Substitutions in a minibinder against a gamma-glutamylcyclotransferase AIG2-like domain

The target was a gamma-glutamylcyclotransferase AIG2-like domain-containing protein from Actinomycetaceae.

Target sequence: MVYGTLRTGQPAHHVVQGRFNLNVLSRAGLLELWVTDHPYPSYPVWPWAVPGKTGLTGEMLFFPQETYTAEVRRMDDWEGYTPGGDPNKMNYIRQKERTAHDKNAWVYVATPWRESYAKNYGTKVISGDITRF

Starting binder sequence: MAKVKAEQIDDNTAKITVTIIEDGEEKTFSTILHGVKKLIVLLEGEEKPENAPIDGDLVLINKSALKTEKDVKDLFKKLSDFFDDN

Here is the predicted structure of the unmutated complex.
């Protein structure tokens, strides 16, 4: 599930555009959305999914079976996530999260130090939806 | 090119219609999808309606996944498996 810059109409959507066969709008009820200023001027905000109860809206991307592993690796590279890597040196970790319709999805959630950063310097998005600020 | 639409039948049920071009022929397929409300189905790149419901279901389909009748049947199964959850 993508919820920030990779979403439809967001600045990094080109990373996944044309690569999924199905995109379903969904929600993770045990996450919430925070935003901070992004270091790059072309990005309006820097989104952070963190544990919480206000919910997170995103797009569940379904890749073809034959490309799934490669597309996950491409997104890991984009987000700077290395499986087994040091969380203190990464912005996000990829975790399996419960979503609507009793499904599960991979979500790039803030590392502990980036969660602290988002809560100290950021703003909570009450809707949980980056498109409904 | 491919076309998709949804027609909400009741509070929990929609008809999905997909039109494709396969071997130069226009072919149309439909299915009934359960477990959806205020469903909007779009091709990737189509504009979302300005008044799309906040509490409705939204699905985007890549037109490259809609080349053949088999592709459409596989899509309908994926949607049913996702939404027809009891």
């Amino acid at each position: 599930m993508v919820y920030g810059t990779l979403r439809t109409g967001q600045p990094a959507h080109h990373v996944v555009q044309g690569r999924f066969n199905l995109n379903v709008l969904s929600r993770a009820g045990l996450l919430e959305l925070w935003v901070t200023d992004h270091p790059y001027p072309s990005y309006p905000v820097w989104p952070w999914a963190v544990p919480g109860k206000t919910g997170l809206t995103g797009e569940m991307l379904f890749f073809p079976q034959e490309t799934y592993t490669a597309e996950v690796r491409r997104m890991d590279d984009w987000e700077g996530y290395t499986p087994g890597g040091d969380p203190n040196k990464m912005n996000y970790i990829r975790q399996k999260e419960r979503t609507a319709h009793d499904k599960n999805a991979w979500v790039y959630v803030a590392t502990p130090w980036r969660e602290s950063y988002a809560k100290n310097y950021g703003t909570k998005v009450i809707s949980g939806d980056i498109t409904r600020f | 090119m491919a076309k998709v639409k949804a027609e909400q039948i009741d509070d929990n049920t929609a008809k999905i219609t997909v039109t494709i071009i396969e071997d130069g022929e226009e072919k149309t397929f439909s299915t009934i999808l359960h477990g959806v409300k205020k469903l909007i189905v779009l091709l990737e790149g189509e504009e979302k309606p300005e008044n799309a419901p906040i509490d409705g279901d939204l699905v985007l389909i890549n037109k490259s996944a809609l080349k053949t009748e088999k592709d459409v049947k596989d899509l309908f199964k994926k949607l049913s498996d996702f939404f027809d959850d009891n």

All structures and binding effects described here were inferred by computation, and none was measured.

1. The L60Q variant was compared with the starting design, and its predicted binding was better. Binder Leu60, on strand 5, had rested against target Thr8 and Asn23 and shared a backbone hydrogen bond with Asn23. Glutamine kept the Asn23 contacts and formed a hydrogen bond to Thr8. An amide probably suited these polar neighbours better than a hydrocarbon did. L60Q became the incumbent.

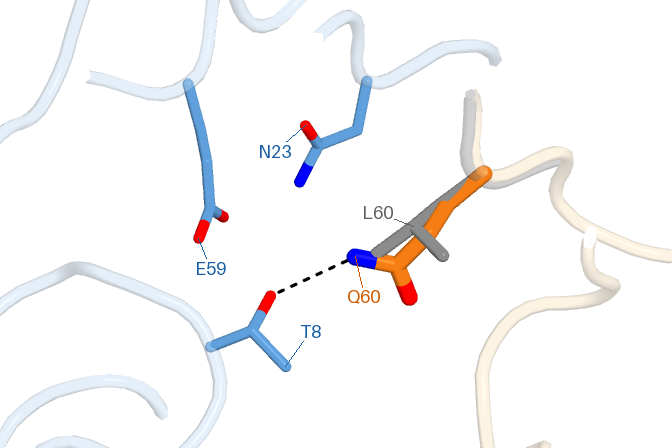
Position 60 in L60Q beside target Thr8, Asn23 and Glu59, with the old side chain gray, the new one orange and target residues blue, as in all the close-ups. These views use one predicted model apiece and draw its polar contacts as dashes; the discussion ignores those that don't recur across predictions.

2. With V59D, the binder was expected to bind far less strongly. Binder Val59, also on strand 5, had lain against target Val24, whereas the aspartate variant could not be placed reliably on the target. Putting a charge against a nonpolar surface was the likely cost, and aspartate is also a poor strand former. Val59 stayed.

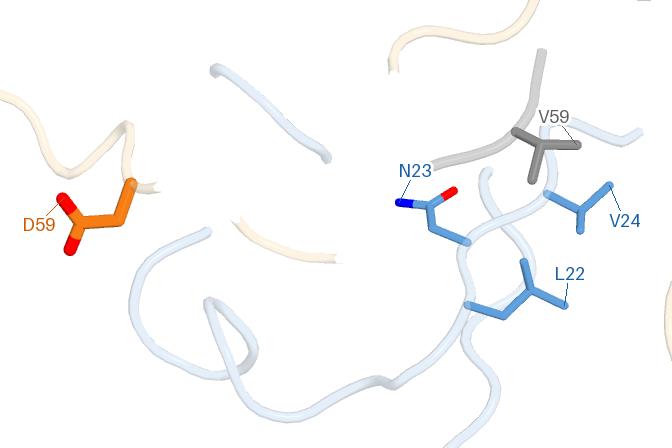
V59D laid onto the earlier design's pose, with target Leu22, Asn23 and Val24.

3. Predicted binding after E44D was greatly reduced. From a binder loop, Glu44 had made a hydrogen bond to the backbone of target Gly18 and leaned on Phe20. Aspartate held no consistent contact with the target. It has the same charge but is one methylene shorter, so lost reach was the simplest explanation. The substitution was dropped.

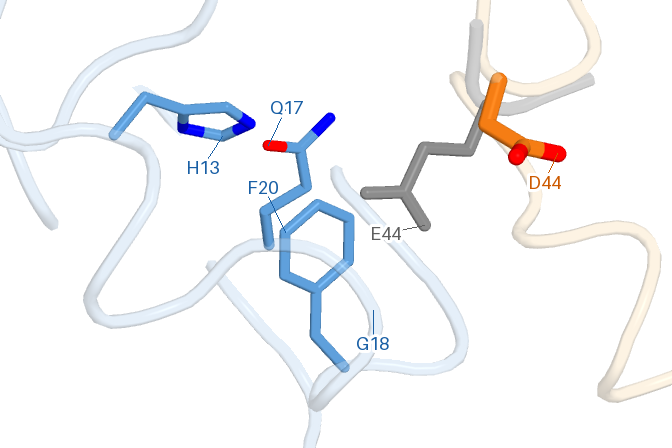
E44D with target His13, Gln17, Gly18 and Phe20.

4. The D85Y variant was judged equivalent to the incumbent in predicted binding. Asp85, in the binder's terminal loop, had formed a salt bridge with target Lys103, and tyrosine found no lasting partner. The ion pair apparently contributed little, as is common where water competes for both charges. The incumbent was unchanged.

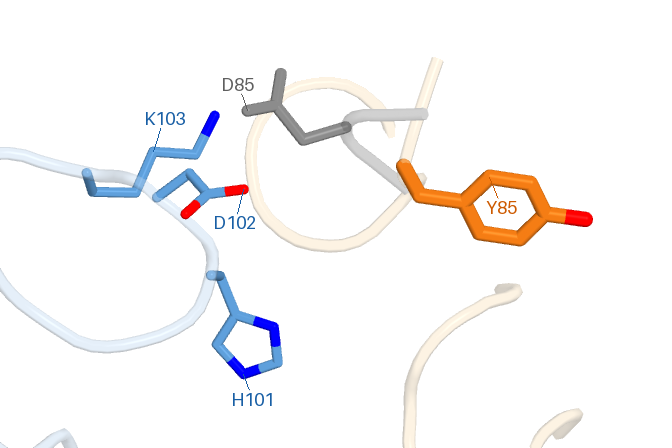
D85Y with target His101, Asp102 and Lys103.

5. N62T was predicted to weaken binding. Binder Asn62, in the loop after strand 5, had made hydrogen bonds to the backbone of target Gly18 and Phe20, along with a backbone pairing and close contact with Asn21. Threonine preserved everything but the Gly18 bond. Its short, hydroxyl-bearing side chain probably could not bridge the target backbone as the amide had. Asn62 was retained.

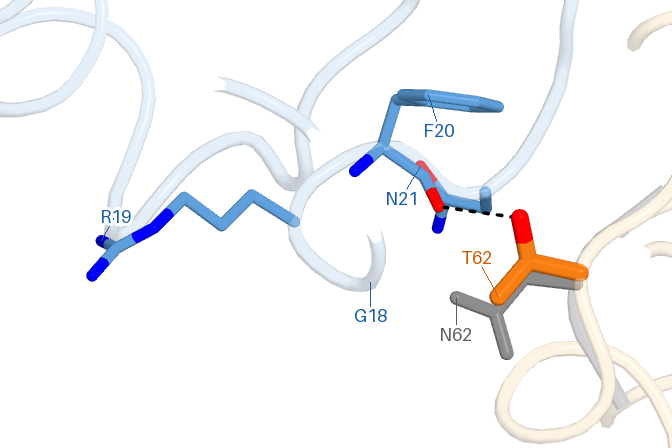
N62T with target Gly18, Arg19, Phe20 and Asn21.

6. After L58F, modelled binding was essentially unchanged. Leucine and phenylalanine at this strand 5 position both touched target Leu25 and made a backbone hydrogen bond with it. Elsewhere, binder Gln60 gained contact with target Phe20. The backbone pairing seemed to need no particular one of these hydrophobic side chains, and the extra bulk brought no evident benefit. Leu58 stayed.

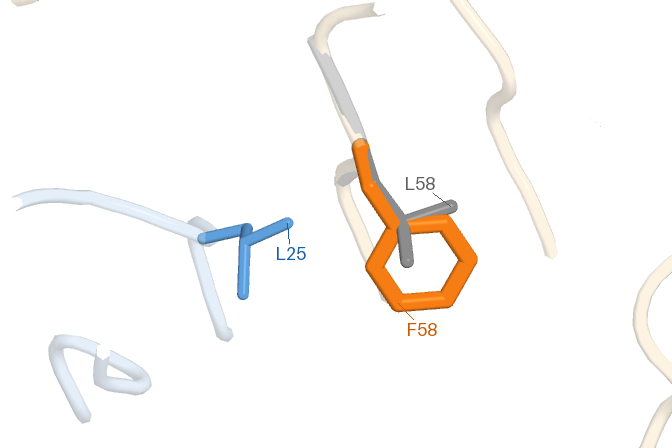
L58F with target Leu25.

7. The predicted binding of the D57L variant was judged far worse than the incumbent's. Binder Asp57, in the loop leading into strand 5, had only grazed target His101, yet the leucine variant had no dependable bound position. So faint a contact did not explain the loss. Aspartate often stabilises turns and may have shaped the approach to the strand. It was kept.

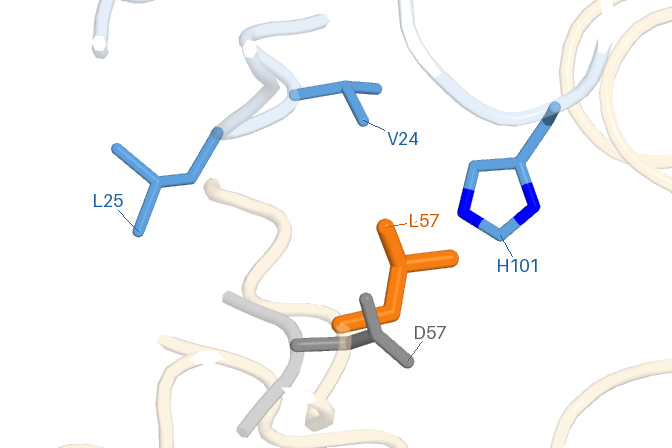
D57L with target Val24, Leu25 and His101.

8. A binder carrying F83R was expected to bind much more weakly. Phe83, on the binder's helix, had nestled against target Val24 and His101. With arginine, the arrangement of the complex became uncertain. A flexible, charged side chain was probably a poor replacement for an aromatic ring on the same nonpolar patch that Val59 covered. The variant was set aside.

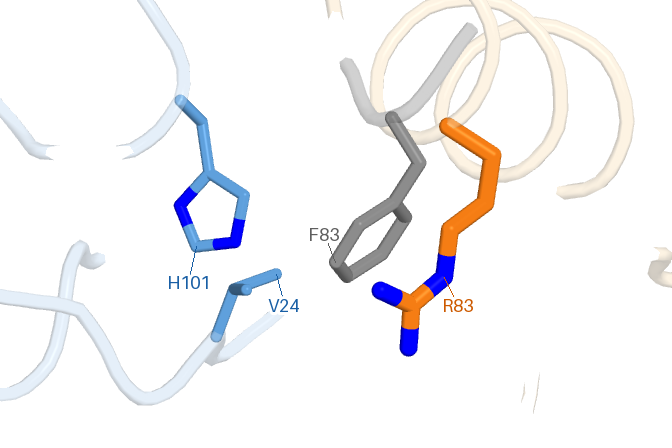
F83R with target Val24 and His101.

9. Binding after G35N was predicted to stay about the same. This binder loop position only brushed target His101, as either glycine or asparagine, so the added amide had little to work with. Elsewhere, binder Ile54 lost its contact with target Arg132 at no apparent cost. Gly35 remained.

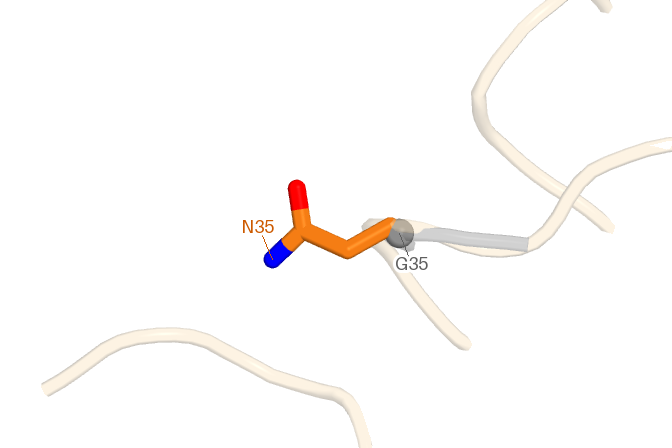
G35N, with no target residue near enough to be drawn.

10. The I54V variant matched the incumbent in computed binding. Binder Ile54, in a loop, had sat against target Arg132, and valine did likewise. The smaller branched side chain preserved the contact, suggesting that isoleucine's extra carbon added little. The substitution was not adopted.

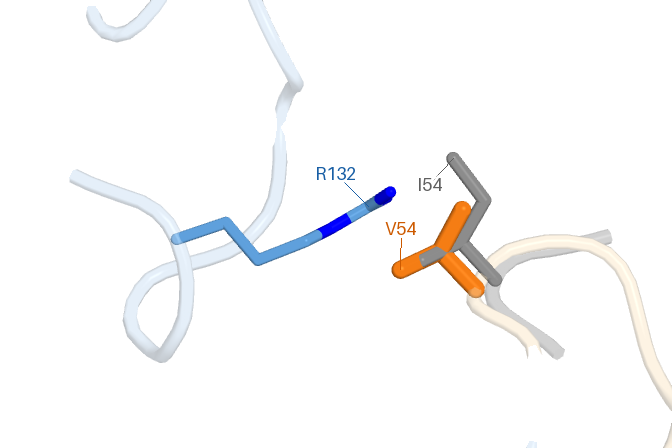
I54V with target Arg132.

11. With K78M, the binder was expected to bind about as strongly as before. Lys78, on the binder's helix, had barely reached target Asn21 and Leu22. Methionine settled against Leu22 and Phe62, and binder Val59 also gained contact with Leu22. An uncharged, flexible chain fitted these hydrophobic residues, but the added contact did not translate into a predicted gain. The incumbent stood.

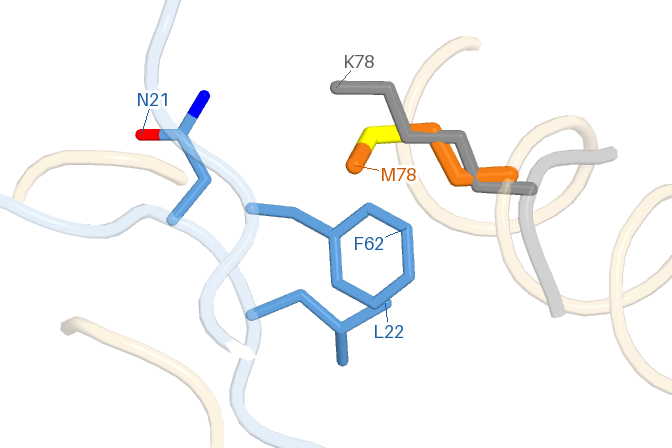
K78M with target Asn21, Leu22 and Phe62.

12. Modelled binding after L79F was sharply reduced. Binder Leu79, on the helix, had touched target Leu22, and phenylalanine still did, while binder Val59 gained contact with the same residue. These contacts did not account for the drop. One possibility was that the rigid ring fitted badly between the binder's helix, its sheet and the target. Leu79 was retained.

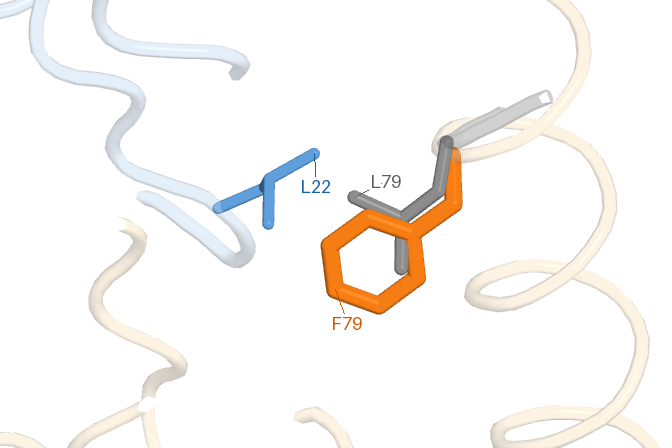
L79F with target Leu22.

13. The D81E variant was judged comparable to the incumbent in predicted binding. This binder helix position made a hydrogen bond to target Lys103 through its own backbone, both before and after. Lengthening the acidic side chain presumably mattered little because it took no part in that bond. Asp81 stayed.

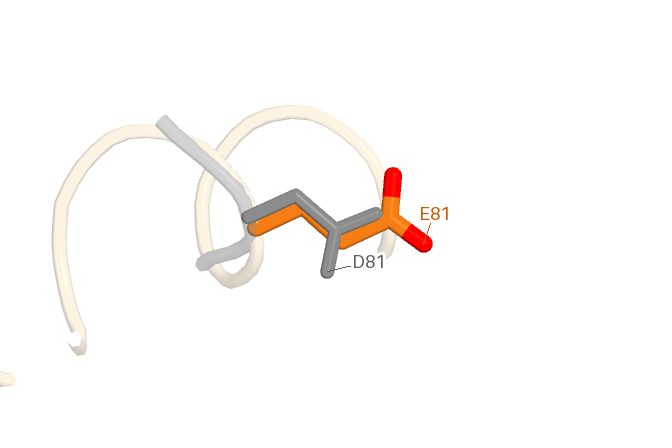
D81E, with no target residue close enough to appear.

14. I54G was predicted to leave binding about as strong. Binder Ile54 had pressed against target Arg132, whereas glycine made a backbone hydrogen bond to it. Either the bond compensated for the missing side chain or, as trial 9 suggested, that contact was worth little in this pose. The incumbent kept Ile54.

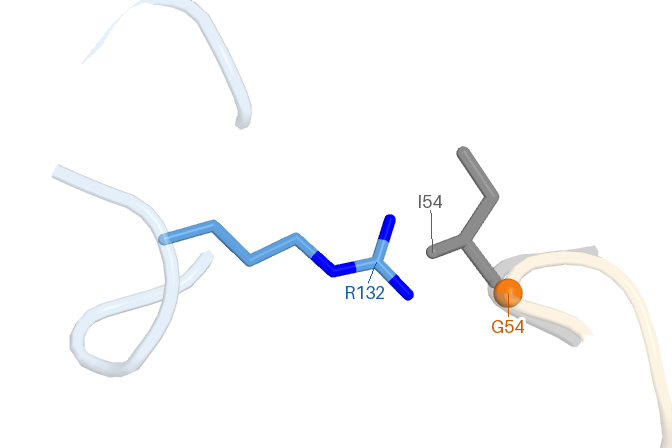
I54G with target Arg132.

15. Computed binding after I61H was greatly reduced. Binder Ile61, on strand 5, had made only glancing contact with target Asn21 and Leu22, but the histidine variant yielded no trustworthy model of the complex. The contacts offered little explanation. A polar ring may have disturbed hydrophobic support for the strand, between two residues that paired with the target backbone. The substitution was discarded.

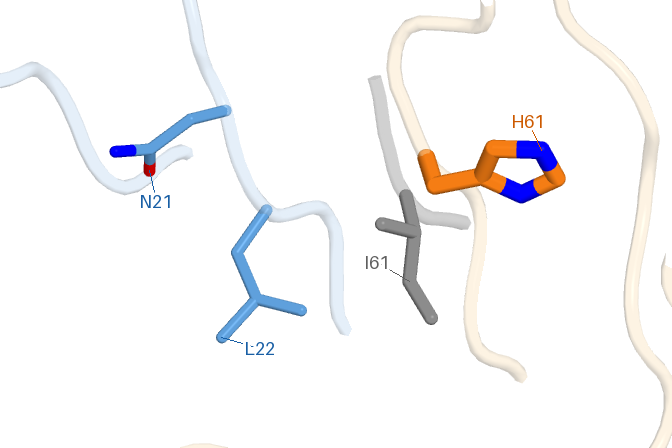
I61H with target Asn21 and Leu22.

16. The K78N variant was judged better than the incumbent in predicted binding. Where binder Lys78 had skimmed target Asn21 and Leu22, asparagine made hydrogen bonds to Asn21 and the backbone of Phe63, and rested on Phe62. The pose also shifted. Binder Ile54 left target Arg132 for Leu25, and binder Lys48 met Leu25 while coming near the like charge of Arg7. Binder Glu44 lost its contacts with target Gly18 and Phe20, so these were not essential in every pose. Since methionine had reached Phe62 without benefit, the new hydrogen bonds were the likelier source of the gain, though their effect could not be separated from the shift. L60Q+K78N became the incumbent.

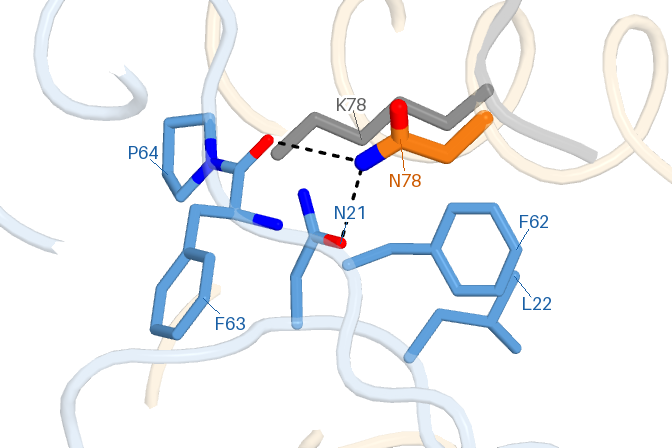
K78N with target Asn21, Leu22, Phe62, Phe63 and Pro64, the old binder laid onto the new pose.

17. With K70M, the binder was expected to bind less strongly. Lys70, on the binder's helix, had formed a salt bridge with target Glu66, and methionine kept no regular contact. Binder Phe82 also lost touch with target Ala100, while binder Asp74 gained a hydrogen bond to the backbone of Gln65. That bond apparently did not make up for the losses, and this ion pair seemed to matter more than the one at Asp85. Lys70 stayed.

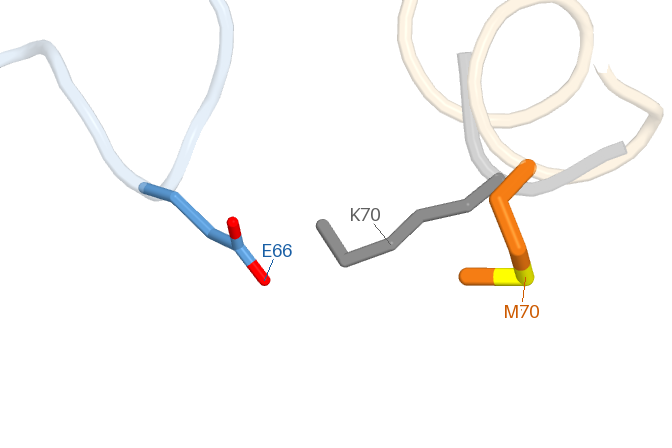
K70M with target Glu66.

18. Predicted binding after I54F was much reduced. In the shifted pose, binder Ile54 had lain against target Leu25 and Arg27, but phenylalanine made no persistent contact. Binder Lys48 lost contact with Leu25, and the backbone hydrogen bonds from binder Asp55 to target His101 and binder Gly56 to Leu25 disappeared. Binder Asp74 again bonded to the target's Gln65 backbone. The bulky ring probably displaced the loop. Smaller residues had been tolerated here, although only in the earlier pose. Ile54 was kept.

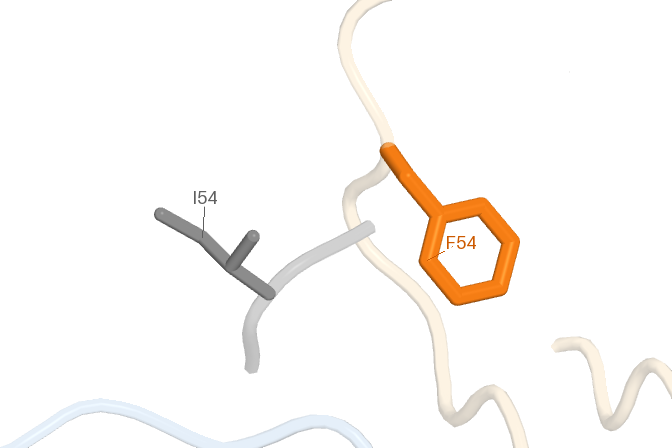
I54F, the old binder laid onto the new pose, with no target residue within drawing distance.

19. The L79M variant was judged equivalent to the incumbent in modelled binding. Methionine maintained binder Leu79's contact with target Leu22, while binder Asp81 lost its backbone hydrogen bond to target Lys103 without evident penalty. Together with L79F, this suggested room for a flexible aliphatic chain but not for an aromatic ring. The substitution was not carried forward.

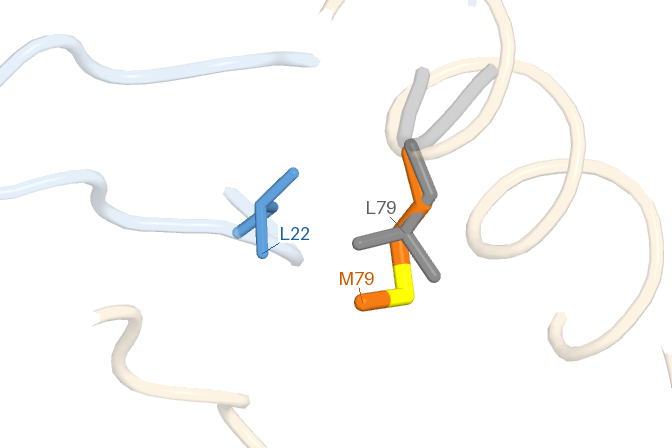
L79M with target Leu22.

The best design overall was L60Q+K78N. It was predicted to bind far better than the starting design, and its interface was modelled with confidence.

Final binder sequence: MAKVKAEQIDDNTAKITVTIIEDGEEKTFSTILHGVKKLIVLLEGEEKPENAPIDGDLVQINKSALKTEKDVKDLFKNLSDFFDDN

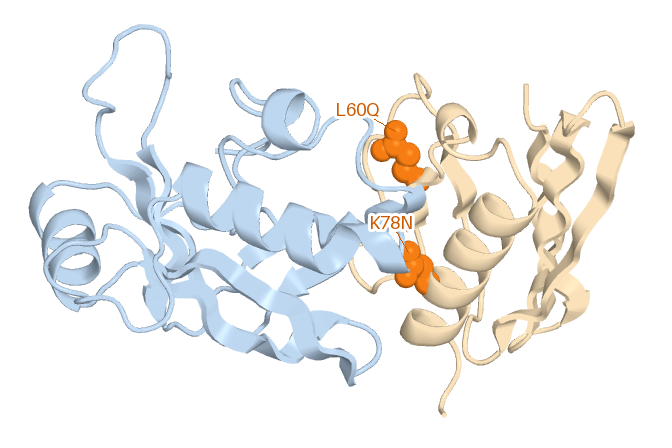
The whole final complex, with the target pale blue, the binder pale orange and the side chains that differ from the start shown as orange spheres.

The predictions favored a binder that paired its backbone with the target strand from Asn21 to Leu25, through binder Gly56, Leu58, Gln60 and Asn62. Beside that pairing, they favored hydrophobic cover for target Leu22 and Val24, supplied by binder Val59, Leu75, Leu79 and Phe82. Phe82 also reached target Met60, Phe62, Ala100, His101 and Lys103, though it was never varied. Binder Phe83 lay against target His101, to which Asp57 made a hydrogen bond in the final model.

At the polar margins, the predictions favored amides: binder Asn78 for target Asn21 and the Phe63 backbone, Asn62 for the Phe20 backbone, and Gln60 beside Asn23. The bond from Gln60 to target Thr8 accompanied its gain but was absent from the final model. A positive charge at binder position 70, facing target Glu66, was also preferred, whereas binder positions 35, 58, 81 and 85 tolerated the substitutions tried.

The changes to avoid, on these predictions, were a charge at binder position 59 or 83, an aromatic ring at 54 or 79, and a shorter acid at 44 in the earlier pose. The single replacements tried for Asp57 and Ile61 were also heavily penalised, so a light touch on the target did not make a residue safe to change.